# Antibody Fv mutants designed against a bacterial plasmid stabilization protein

The target was a bacterial plasmid stabilization protein, or possibly one domain of it.

Target sequence: MQIYFTENFKKKFNKLPGKIQDKFEKRLDMFIKTPSHPFLKVHPLRGNLIGYRAFSVTGDYRVVYKLIDKNSAKFISIGTHAQVYE

Starting Fv, with heavy (HC) and light (LC) chains each numbered sequentially: VH: QVQLVQSGAEVKKPGSSVKVSCKASGGTYDRYIDGWVRQAPGQGLEWVGSVLPDSGTANYARKFQGRVTITADKSSNIAYMELTSLRFEDTAVYYCARNNLPGKSGTGGITYYYFAVWGQGTTVTVSS VL: QSALTQPPSASGSPGQSVTISCTGTYNNGREIKSVSWYQQHAGKVPKLMIFEVNKRPSGVPDRFSGSKSGNTASLTVSGLQAEDEADYYCSSSGFLSTRMVFGGGTKLTVL

Co-folded model of the target and the binder:
Amino acid sequence: MQIYFTENFKKKFNKLPGKIQDKFEKRLDMFIKTPSHPFLKVHPLRGNLIGYRAFSVTGDYRVVYKLIDKNSAKFISIGTHAQVYE
Amino acid sequence: QVQLVQSGAEVKKPGSSVKVSCKASGGTYDRYIDGWVRQAPGQGLEWVGSVLPDSGTANYARKFQGRVTITADKSSNIAYMELTSLRFEDTAVYYCARNNLPGKSGTGGITYYYFAVWGQGTTVTVSS
Amino acid sequence: QSALTQPPSASGSPGQSVTISCTGTYNNGREIKSVSWYQQHAGKVPKLMIFEVNKRPSGVPDRFSGSKSGNTASLTVSGLQAEDEADYYCSSSGFLSTRMVFGGGTKLTVL
């Protein structure tokens, strides 16, 4: 899986606590190797985020992404559940 | 294999500007980062700034912010560092350096990077 | 981003091992992740010796090794030789960032 990062994602990532940044890097490795891995809890989004998907970094933190094609994803945002869905 | 060749030595007066060029040859990669590192006489290596040629995104060390501009022309494989309002303490050897990205396996953007290839250095002397 | 701290000097006799430390964190307290090491002989350009903590470029002898534990990275030079006498710099970059920092350098003397 090839991953691309938006400027919004980079901005949000850089504001995260260091422990969350560490956890994201581990989940990124997992996503690249096995995008459907159960620990990621991947799910489609609805409403104004239809066409996007999310995966879990930790209990409260999510990554919002969109599949470009079957082998590529674009990471749009990262943050708490409230931050990324609103 | 990429080789980096820099422009020649420069002698400048305080308050003037210098623009150093760095031409890459002998290899081409789709994605890379261009960096600039300086070394004052008897001193250590100091990161000046880096640019991603694909997007033009650049970052500079805080002490150079406002005085340095780093650019890259991907079509010509030439990178530039311009330093303005020169001071005596800007006397140093200025290196360009490069690494090809991808960083982590499977990422299409920058991740962590390092400098695999270095230019020969350009001596900039600021004297009145 | 925080400075990387290295000892200003290190020394060893031929055939011994010497370890040079590099300690630092990112501004948010996160431990440094990707560390590289550069060798510079007097009057020469820097040369990459170690990247991604512990990987060697082609052509670098395997007596050069790297490791990291927490906030401290280490360069170990085993089987020390006279030509290893040089300045050594550690460096680290941020994830998804073009920013980078170098350590202050360590002068390695072969006795």
């Amino acid at each position: 899986m090839q991953i691309y990062f938006t400027e919004n994602f980079k901005k949000k990532f850089n504001k995260l606590p260091g422990k969350i940044q560490d956890k994201f890097e581990k989940r990124l490795d997992m996503f690249i190797k096995t995008p459907s891995h159960p620990f990621l809890k991947v799910h489609p989004l609805r409403g104004n985020l239809i066409g996007y998907r999310a995966f879990s970094v930790t209990g409260d933190y999510r990554v919002v992404y969109k599949l470009i094609d079957k082998n590529s994803a674009k990471f749009i945002s990262i943050g708490t559940h409230a931050q990324v869905y609103e | 294999q990429v080789q980096l060749v820099q422009s020649g030595a420069e002698v400048k007066k305080p308050g003037s500007s210098v623009k150093v060029s760095c031409k890459a040859s002998g290899g081409t990669y789709d994605r890379y980062i261009d960096g600039w590192v300086r070394q004052a006489p008897g001193q250590g290596l100091e990161w000046v700034g880096s640019v991603l040629p694909d997007s033009g995104t650049a970052n500079y060390a805080r002490k150079f912010q406002g005085r340095v501009t780093i650019t890259a022309d991907k079509s010509s494989n030439i990178a530039y560092m311009e330093l303005t309002s020169l001071r005596f303490e800007d006397t140093a050897v200025y290196y360009c350096a490069r690494n090809n990205l991808p960083g982590k396996s499977g990422t299409g953007g920058i991740t962590y990077y390092y400098f695999a290839v270095w230019g020969q250095g350009t001596t900039v002397t600021v004297s009145s | 981003q925080s400075a990387l701290t290295q000892p200003p000097s290190a020394s060893g006799s031929p055939g011994q091992s010497v370890t040079i430390s590099c300690t630092g964190t990112y501004n948010n307290g996160r431990e440094i992740k990707s560390v590289s090491w550069y060798q510079q002989h007097a009057g020469k350009v820097p040369k990459l010796m170690i990247f991604e903590v512990n990987k060697r470029p082609s052509g670098v002898p395997d007596r050069f090794s790297g490791s990291k534990s927490g906030n401290t990275a280490s360069l170990t030079v085993s089987g020390l030789q006279a030509e290893d006498e040089a300045d050594y710099y550690c460096s680290s970059s941020g994830f998804l960032s073009t920013r980078m920092v170098f350590g202050g350098g360590t002068k390695l003397t072969v006795l």

All structures and effects on binding were computed, not measured, and reflect how a structure prediction model judged the interface.

## Side chains facing the target's helices

The first mutant combined HC Tyr112 to Arg, LC Asn28 to Pro and LC Arg30 to Val, and its predicted engagement of the target waned sharply. In the template, the starting Fv, HC Tyr112 had hydrogen-bonded to target Glu25 and LC Asn28 to target Gln21. LC Arg30 had lain along the target's Gly18, Gln21 and Asp22, forming salt bridges with Asp22 and Glu25. The mutant could not be placed reliably, and no single mutation could be blamed.

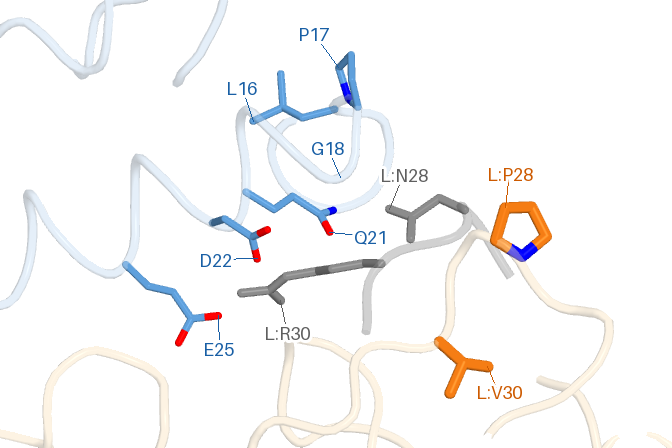
LC Arg30 to Val and LC Asn28 to Pro, overlaid on the template pose, with old side chains gray, new ones orange and target residues, including Gln21, Asp22 and Glu25, blue. In every panel, a dashed line is a polar contact in that particular model; the text follows the consensus of the predictions, so the two can differ.

The predicted effect of LC Arg30 to Tyr alone was much weaker binding. No dependable complex emerged. Tyrosine offers bulk and a hydroxyl but no positive charge, which this CDR-L1 position probably needed opposite target Asp22 and Glu25.

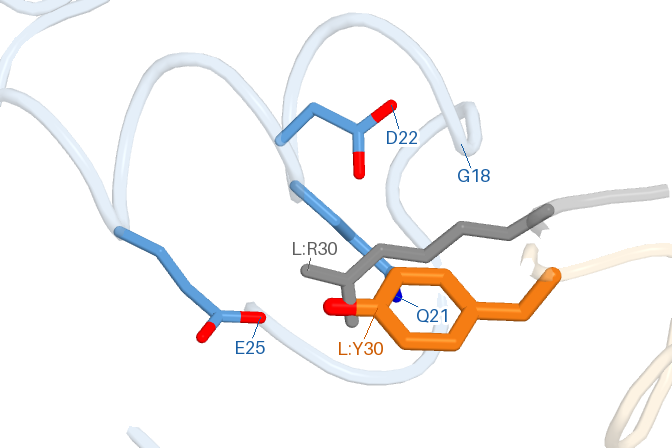
LC Arg30 to Tyr, overlaid on the template pose beside target Gly18, Gln21, Asp22 and Glu25.

The HC Ser105 to Val substitution in CDR-H3 reduced predicted affinity. The serine had only grazed target Ile32, and the valine made no lasting contact. The pose shifted, bringing LC Leu96 against target Phe13 but breaking the salt bridge between LC Lys33 and target Asp22. The branched side chain may have acted indirectly, through the shape of the loop.

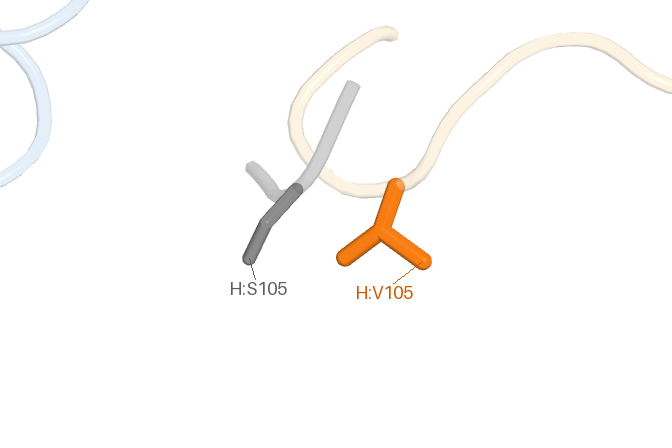
HC Ser105 to Val, with no target residue near enough to be drawn.

Given LC Phe95 to Glu, modelled binding dropped steeply. This CDR-L3 ring had rested against the target's Phe13, Phe24 and Glu25, whereas the mutant had no trustworthy pose. A carboxylate presumably suited neither the aromatic neighbours nor the nearby acid.

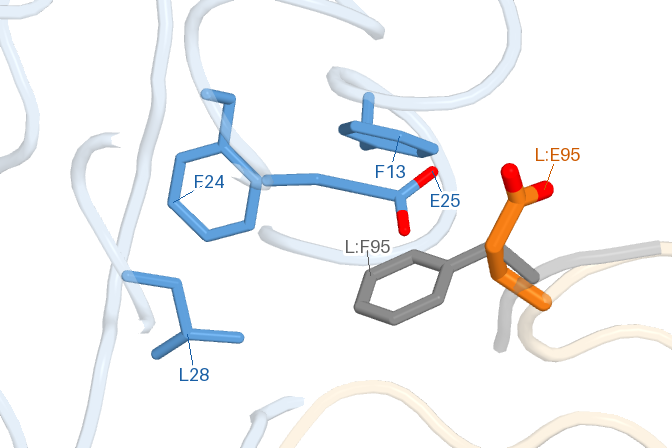
LC Phe95 to Glu, overlaid on the template pose among target Phe13, Phe24, Glu25 and Leu28.

LC Arg30 to His, it may be noted, greatly weakened predicted affinity. Histidine, shorter and mostly uncharged, touched only target Gly18 and formed none of the arginine's salt bridges. LC Asn28 also lost its bond to target Gln21, LC Lys33 its pairing with Asp22, and HC Tyr112 its packing against Glu25. The arginine thus seemed to steady its neighbours as well.

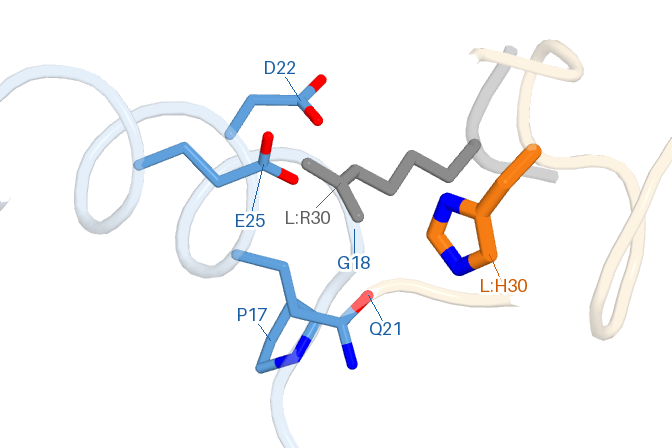
LC Arg30 to His beside target Gly18, Gln21, Asp22 and Glu25.

Computed engagement by the HC Lys104 to Asp mutant waned severely. The CDR-H3 lysine had paired with target Glu25 and Asp29. Reversing its charge probably replaced attraction with repulsion, and no credible bound arrangement was found.

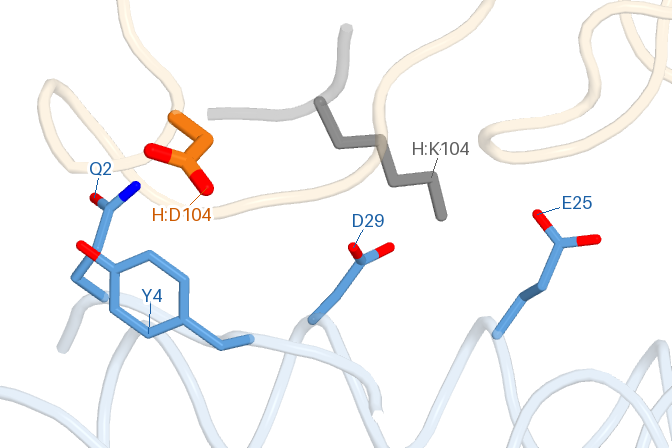
HC Lys104 to Asp, overlaid on the template pose near target Glu25 and Asp29.

With LC Arg30 to Gly, the expected result was far weaker binding, and the pose was uncertain. Glycine could supply neither packing along the target helix nor charge for its Asp22 and Glu25. Since large and small replacements had fared alike, the missing long cationic side chain was a better explanation than crowding.

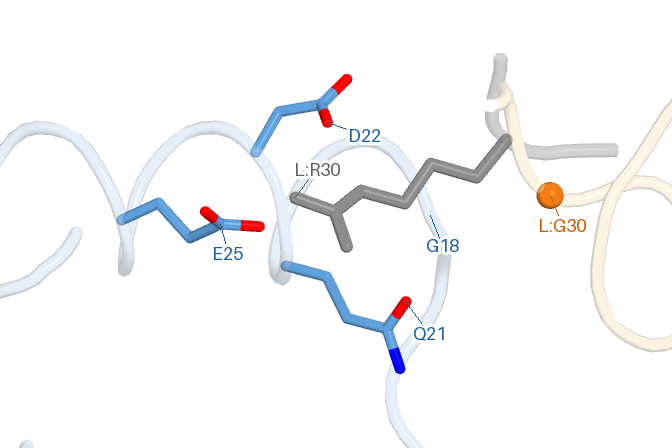
LC Arg30 to Gly, overlaid on the template pose facing target Gly18, Gln21, Asp22 and Glu25.

## CDR-H3 and the target's N-terminal strand

The joint substitution of HC Gly106 to Arg, HC Thr107 to Ile and HC Gly108 to His enhanced predicted affinity, and this mutant became the template. The glycines had formed main-chain hydrogen bonds with target Ile3, and their replacements kept these while adding side-chain contacts. HC Arg106 reached the target's Met1, Gln2 and Ile32, and HC His108 bonded to Gln2 and lay against Ile3 and Tyr4. HC Ile107 retained the threonine's contact with target Phe5 and extended to Leu28 and Ile32.

Elsewhere, LC Asn28 gained a bond to the backbone of target Leu16 and LC Leu96 met Phe13, while LC Phe95 left Phe24. Fuller coverage of the strand and adjoining nonpolar surface plausibly explained the gain, though the mutations' separate shares were unknown.

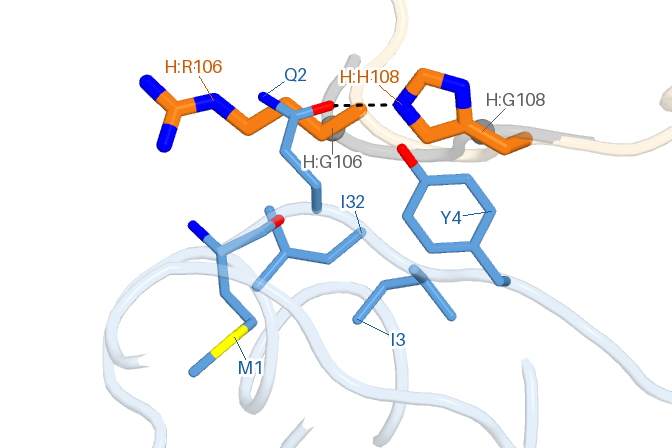
HC Gly106 to Arg and HC Gly108 to His beside target Met1, Gln2, Ile3, Tyr4 and Ile32.

When HC Ile107 to Leu, HC Tyr112 to Phe and LC Leu96 to Arg were combined, predicted binding dropped sharply, with no reliable pose. The mutations reshaped the side chain facing target Phe5, Leu28 and Ile32, removed the hydroxyl available to Glu25, and put a charge where leucine had met Phe5, Phe9 and Phe13. Any of these could have contributed.

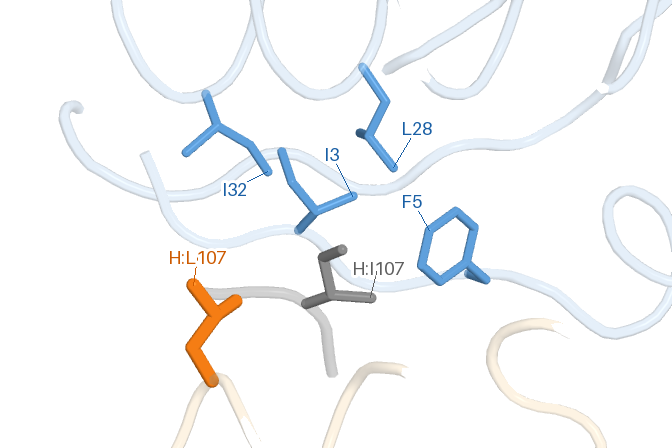
HC Ile107 to Leu, overlaid on the template pose near target Ile3, Phe5, Leu28 and Ile32.

HC Gly109 to Asp improved predicted affinity and was carried into the template. Where glycine had made no persistent contact, aspartate formed a salt bridge with target Lys10, lay against Lys10 and Phe5, and bonded to the Phe5 backbone. Pairing with the lysine probably outweighed nearby losses: HC Arg106 and HC His108 gave up contacts with target Gln2, and HC Ile107 with Leu28. Meanwhile HC Ser105 gained a backbone hydrogen bond to target Gln2, and LC Phe95 regained Phe24.

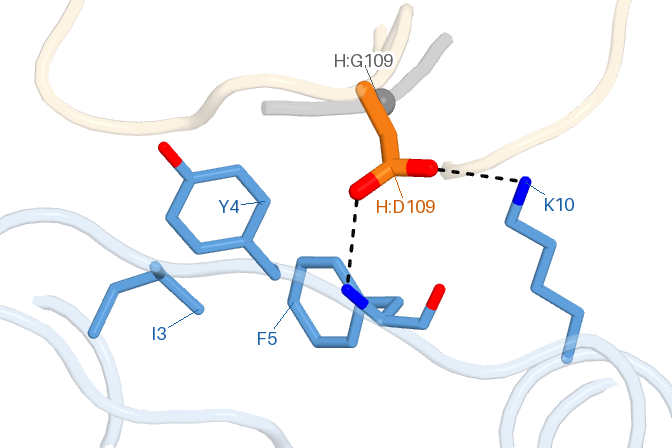
HC Gly109 to Asp near target Ile3, Tyr4, Phe5 and Lys10.

Modelled engagement waned in the HC Asp109 to Ser mutant. Serine merely brushed target Phe5 and Lys10, losing the salt bridge and the backbone bond. New hydrogen bonds from HC His108 to target Gln2 and from the LC Leu96 backbone to Asn14 did not compensate, suggesting that polarity without charge was insufficient here.

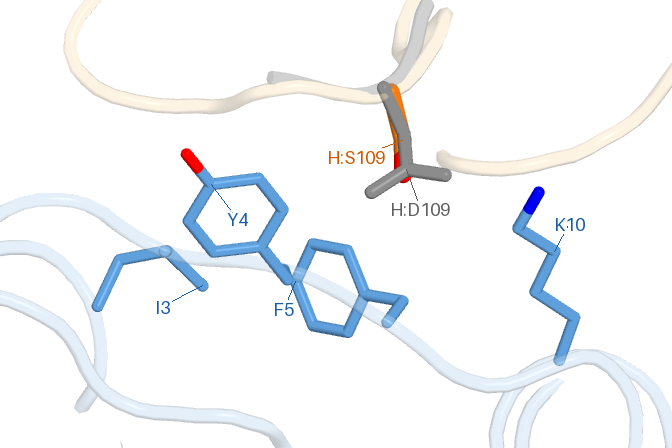
HC Asp109 to Ser near target Ile3, Tyr4, Phe5 and Lys10.

## Loops around target Phe5, Lys10 and Phe13

LC Leu96 to Ile was expected to make binding neither appreciably stronger nor weaker, and the template kept its leucine. Isoleucine preserved the contacts with the target's Phe5, Phe9 and Lys10, and added Phe13 and a backbone hydrogen bond to Asn14. HC Asp109 lost its bond to the target Phe5 backbone, and HC His108 replaced HC Ser105 as the partner of Gln2. This largely aromatic patch apparently accepted either aliphatic isomer.

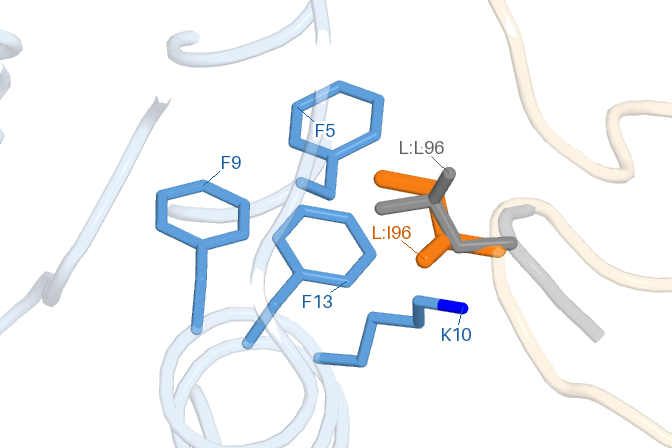
LC Leu96 to Ile among target Phe5, Phe9, Lys10 and Phe13.

The LC Leu96 to Lys substitution reduced predicted affinity drastically, leaving the complex poorly defined. A positive charge was probably unwelcome against target Phe5 and Phe9 and next to Lys10. This agreed with the earlier multiple mutant carrying arginine here.

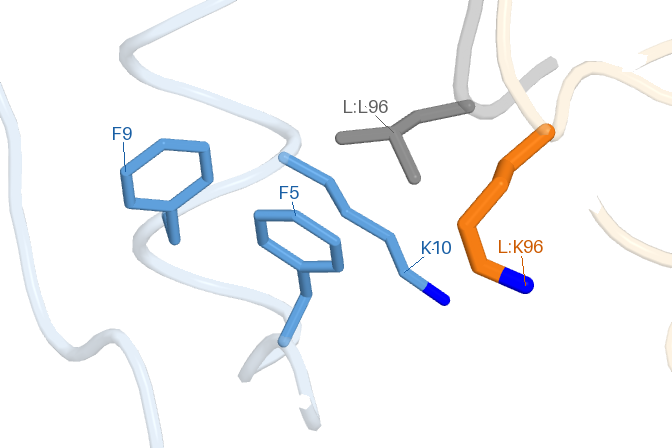
LC Leu96 to Lys, overlaid on the template pose near target Phe5, Phe9 and Lys10.

Given HC Asp109 to Glu, computed binding dropped. Glutamate kept the salt bridge to target Lys10 and the packing against Phe5 and Lys10, but not the bond to the Phe5 backbone. Target Gln2 again switched from HC Ser105 to HC His108. Both changes had also occurred in the neutral LC Leu96 to Ile mutant, so the contacts did not fully explain the decline. The shorter acid may simply have fitted better.

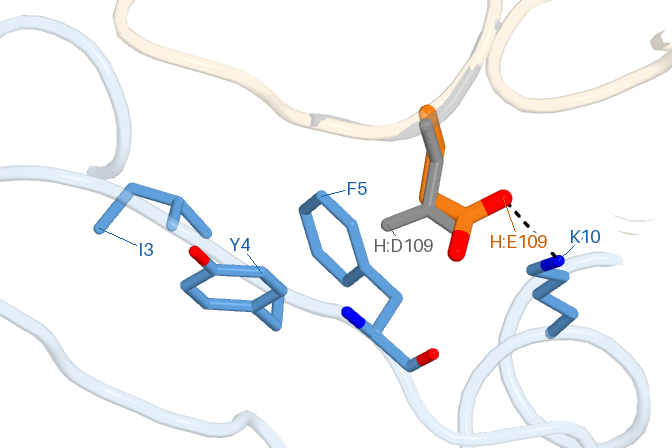
HC Asp109 to Glu near target Ile3, Tyr4, Phe5 and Lys10.

Together, HC Ser105 to Asp, HC Asp109 to Ile and LC Asn28 to Gly markedly weakened predicted affinity, and no convincing pose was obtained. The mutant lacked the acid paired with target Lys10 and the amide bonded to Gln21 and the Leu16 backbone. It also carried a new charge where serine had made a backbone bond to target Gln2. These effects could not be separated.

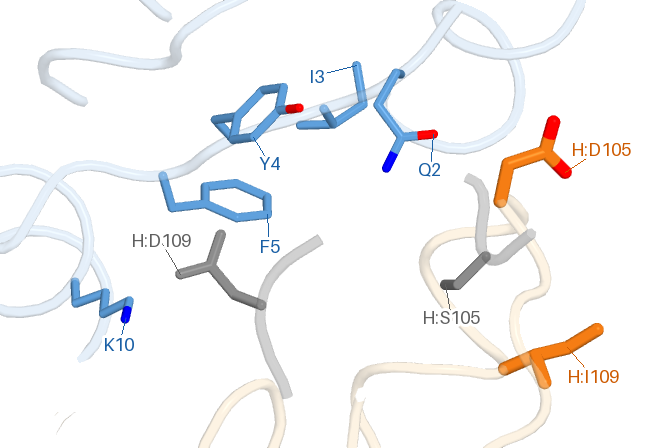
HC Asp109 to Ile and HC Ser105 to Asp, overlaid on the template pose near target Gln2, Phe5 and Lys10.

Predicted engagement by the LC Phe95 to Ile mutant fell away steeply. The ring's contacts with target Phe13, Phe24 and Glu25 gave way to an unreliable pose. Because a nonpolar replacement had fared poorly, as glutamate had, the site seemed to require the size or flat aromatic face of phenylalanine.

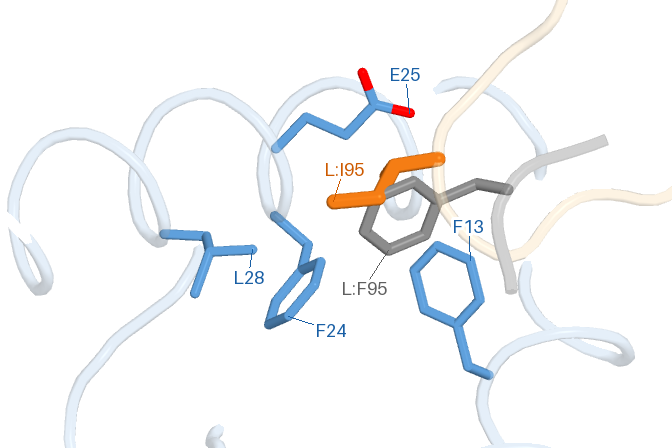
LC Phe95 to Ile among target Phe13, Phe24, Glu25 and Leu28.

## The base of CDR-H3 and the tip of CDR-L3

The predicted effect of HC Asn99 to Gly was stronger binding, and the mutation entered the template. Neither residue had a stable contact with the target. Further along the loop, HC Ile107 moved from target Phe5 to Leu28, and HC His108 bonded to and rested against Gln2. HC Ser105 lost its bond to target Gln2, and HC Asp109 its bond to the Phe5 backbone. Glycine may have let the loop settle more favorably, but these exchanges alone did not account for the gain.

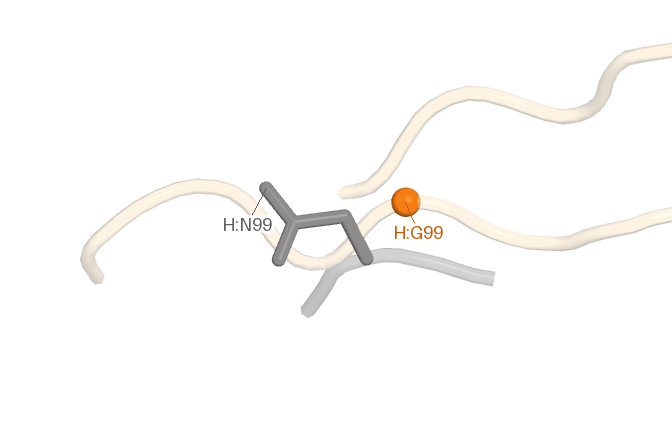
HC Asn99 to Gly, with no target residue within drawing range.

The LC Leu96 to Pro substitution greatly reduced predicted affinity. Proline still touched target Phe5 and Phe13 but no longer reached Phe9 or Lys10. LC Phe95 slipped from target Phe13 to Phe5, which HC Ile107 also regained, and HC His108 lost its packing against Gln2. Though nonpolar, proline was probably too compact and rigid to fill the site as leucine and isoleucine had.

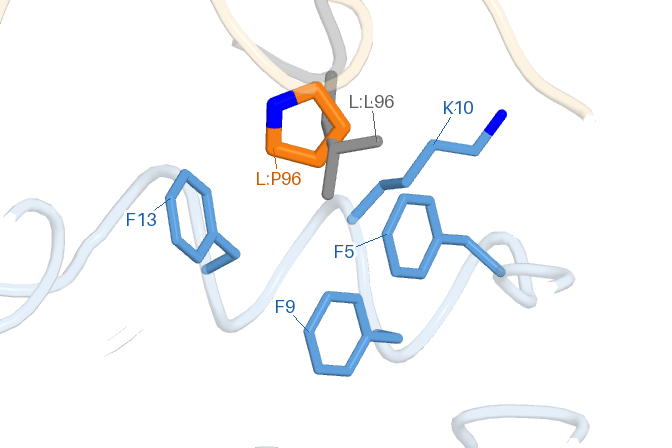
LC Leu96 to Pro among target Phe5, Phe9, Lys10 and Phe13.

## The interface as a whole

The best design combined HC Asn99 to Gly, HC Gly106 to Arg, HC Thr107 to Ile, HC Gly108 to His and HC Gly109 to Asp with an unchanged light chain. Its interface was modelled with confidence, and its predicted binding far exceeded that of the starting Fv.

Final sequence: VH: QVQLVQSGAEVKKPGSSVKVSCKASGGTYDRYIDGWVRQAPGQGLEWVGSVLPDSGTANYARKFQGRVTITADKSSNIAYMELTSLRFEDTAVYYCARGNLPGKSRIHDITYYYFAVWGQGTTVTVSS VL: QSALTQPPSASGSPGQSVTISCTGTYNNGREIKSVSWYQQHAGKVPKLMIFEVNKRPSGVPDRFSGSKSGNTASLTVSGLQAEDEADYYCSSSGFLSTRMVFGGGTKLTVL

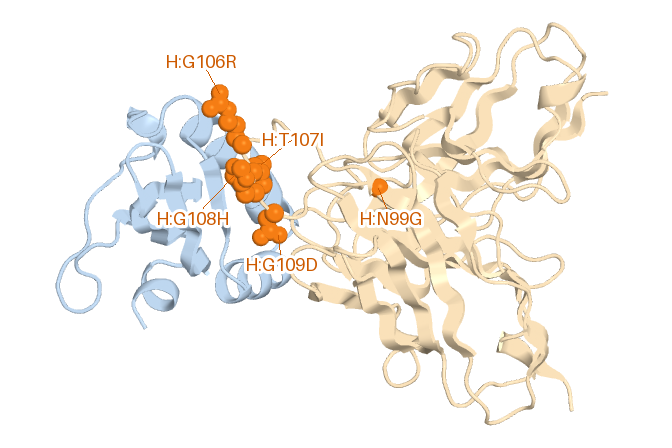
The final complex, with the target pale blue, the binder pale orange and side chains that differ from the start shown as orange spheres.

At the target's acidic helical face, the predictions favored a long cation, LC Arg30, against Asp22 and Glu25. It was supported by LC Lys33 and by hydrogen bonds from LC Asn28 and HC Tyr112, none of which was tested alone. The nonpolar surface called for an aromatic ring at LC 95, against target Phe13 and Leu28, and for leucine or isoleucine at LC 96, against Phe5, Phe9 and Phe13.

Along the target's strand, the predictions favored main-chain pairing with Ile3 by HC Arg106 and HC His108, with HC Ile107 covering Leu28 and Ile32, although these were supported only as a set. They also favored a short acid at HC 109 for target Lys10, and glycine at HC 99.

They disfavored losing the charge at LC 30, losing the ring at LC 95, lysine or proline at LC 96, valine at HC 105, and serine or glutamate in place of HC Asp109. An acid at HC 104 was also best avoided, even though the lysine there was no longer among the final design's modelled contacts.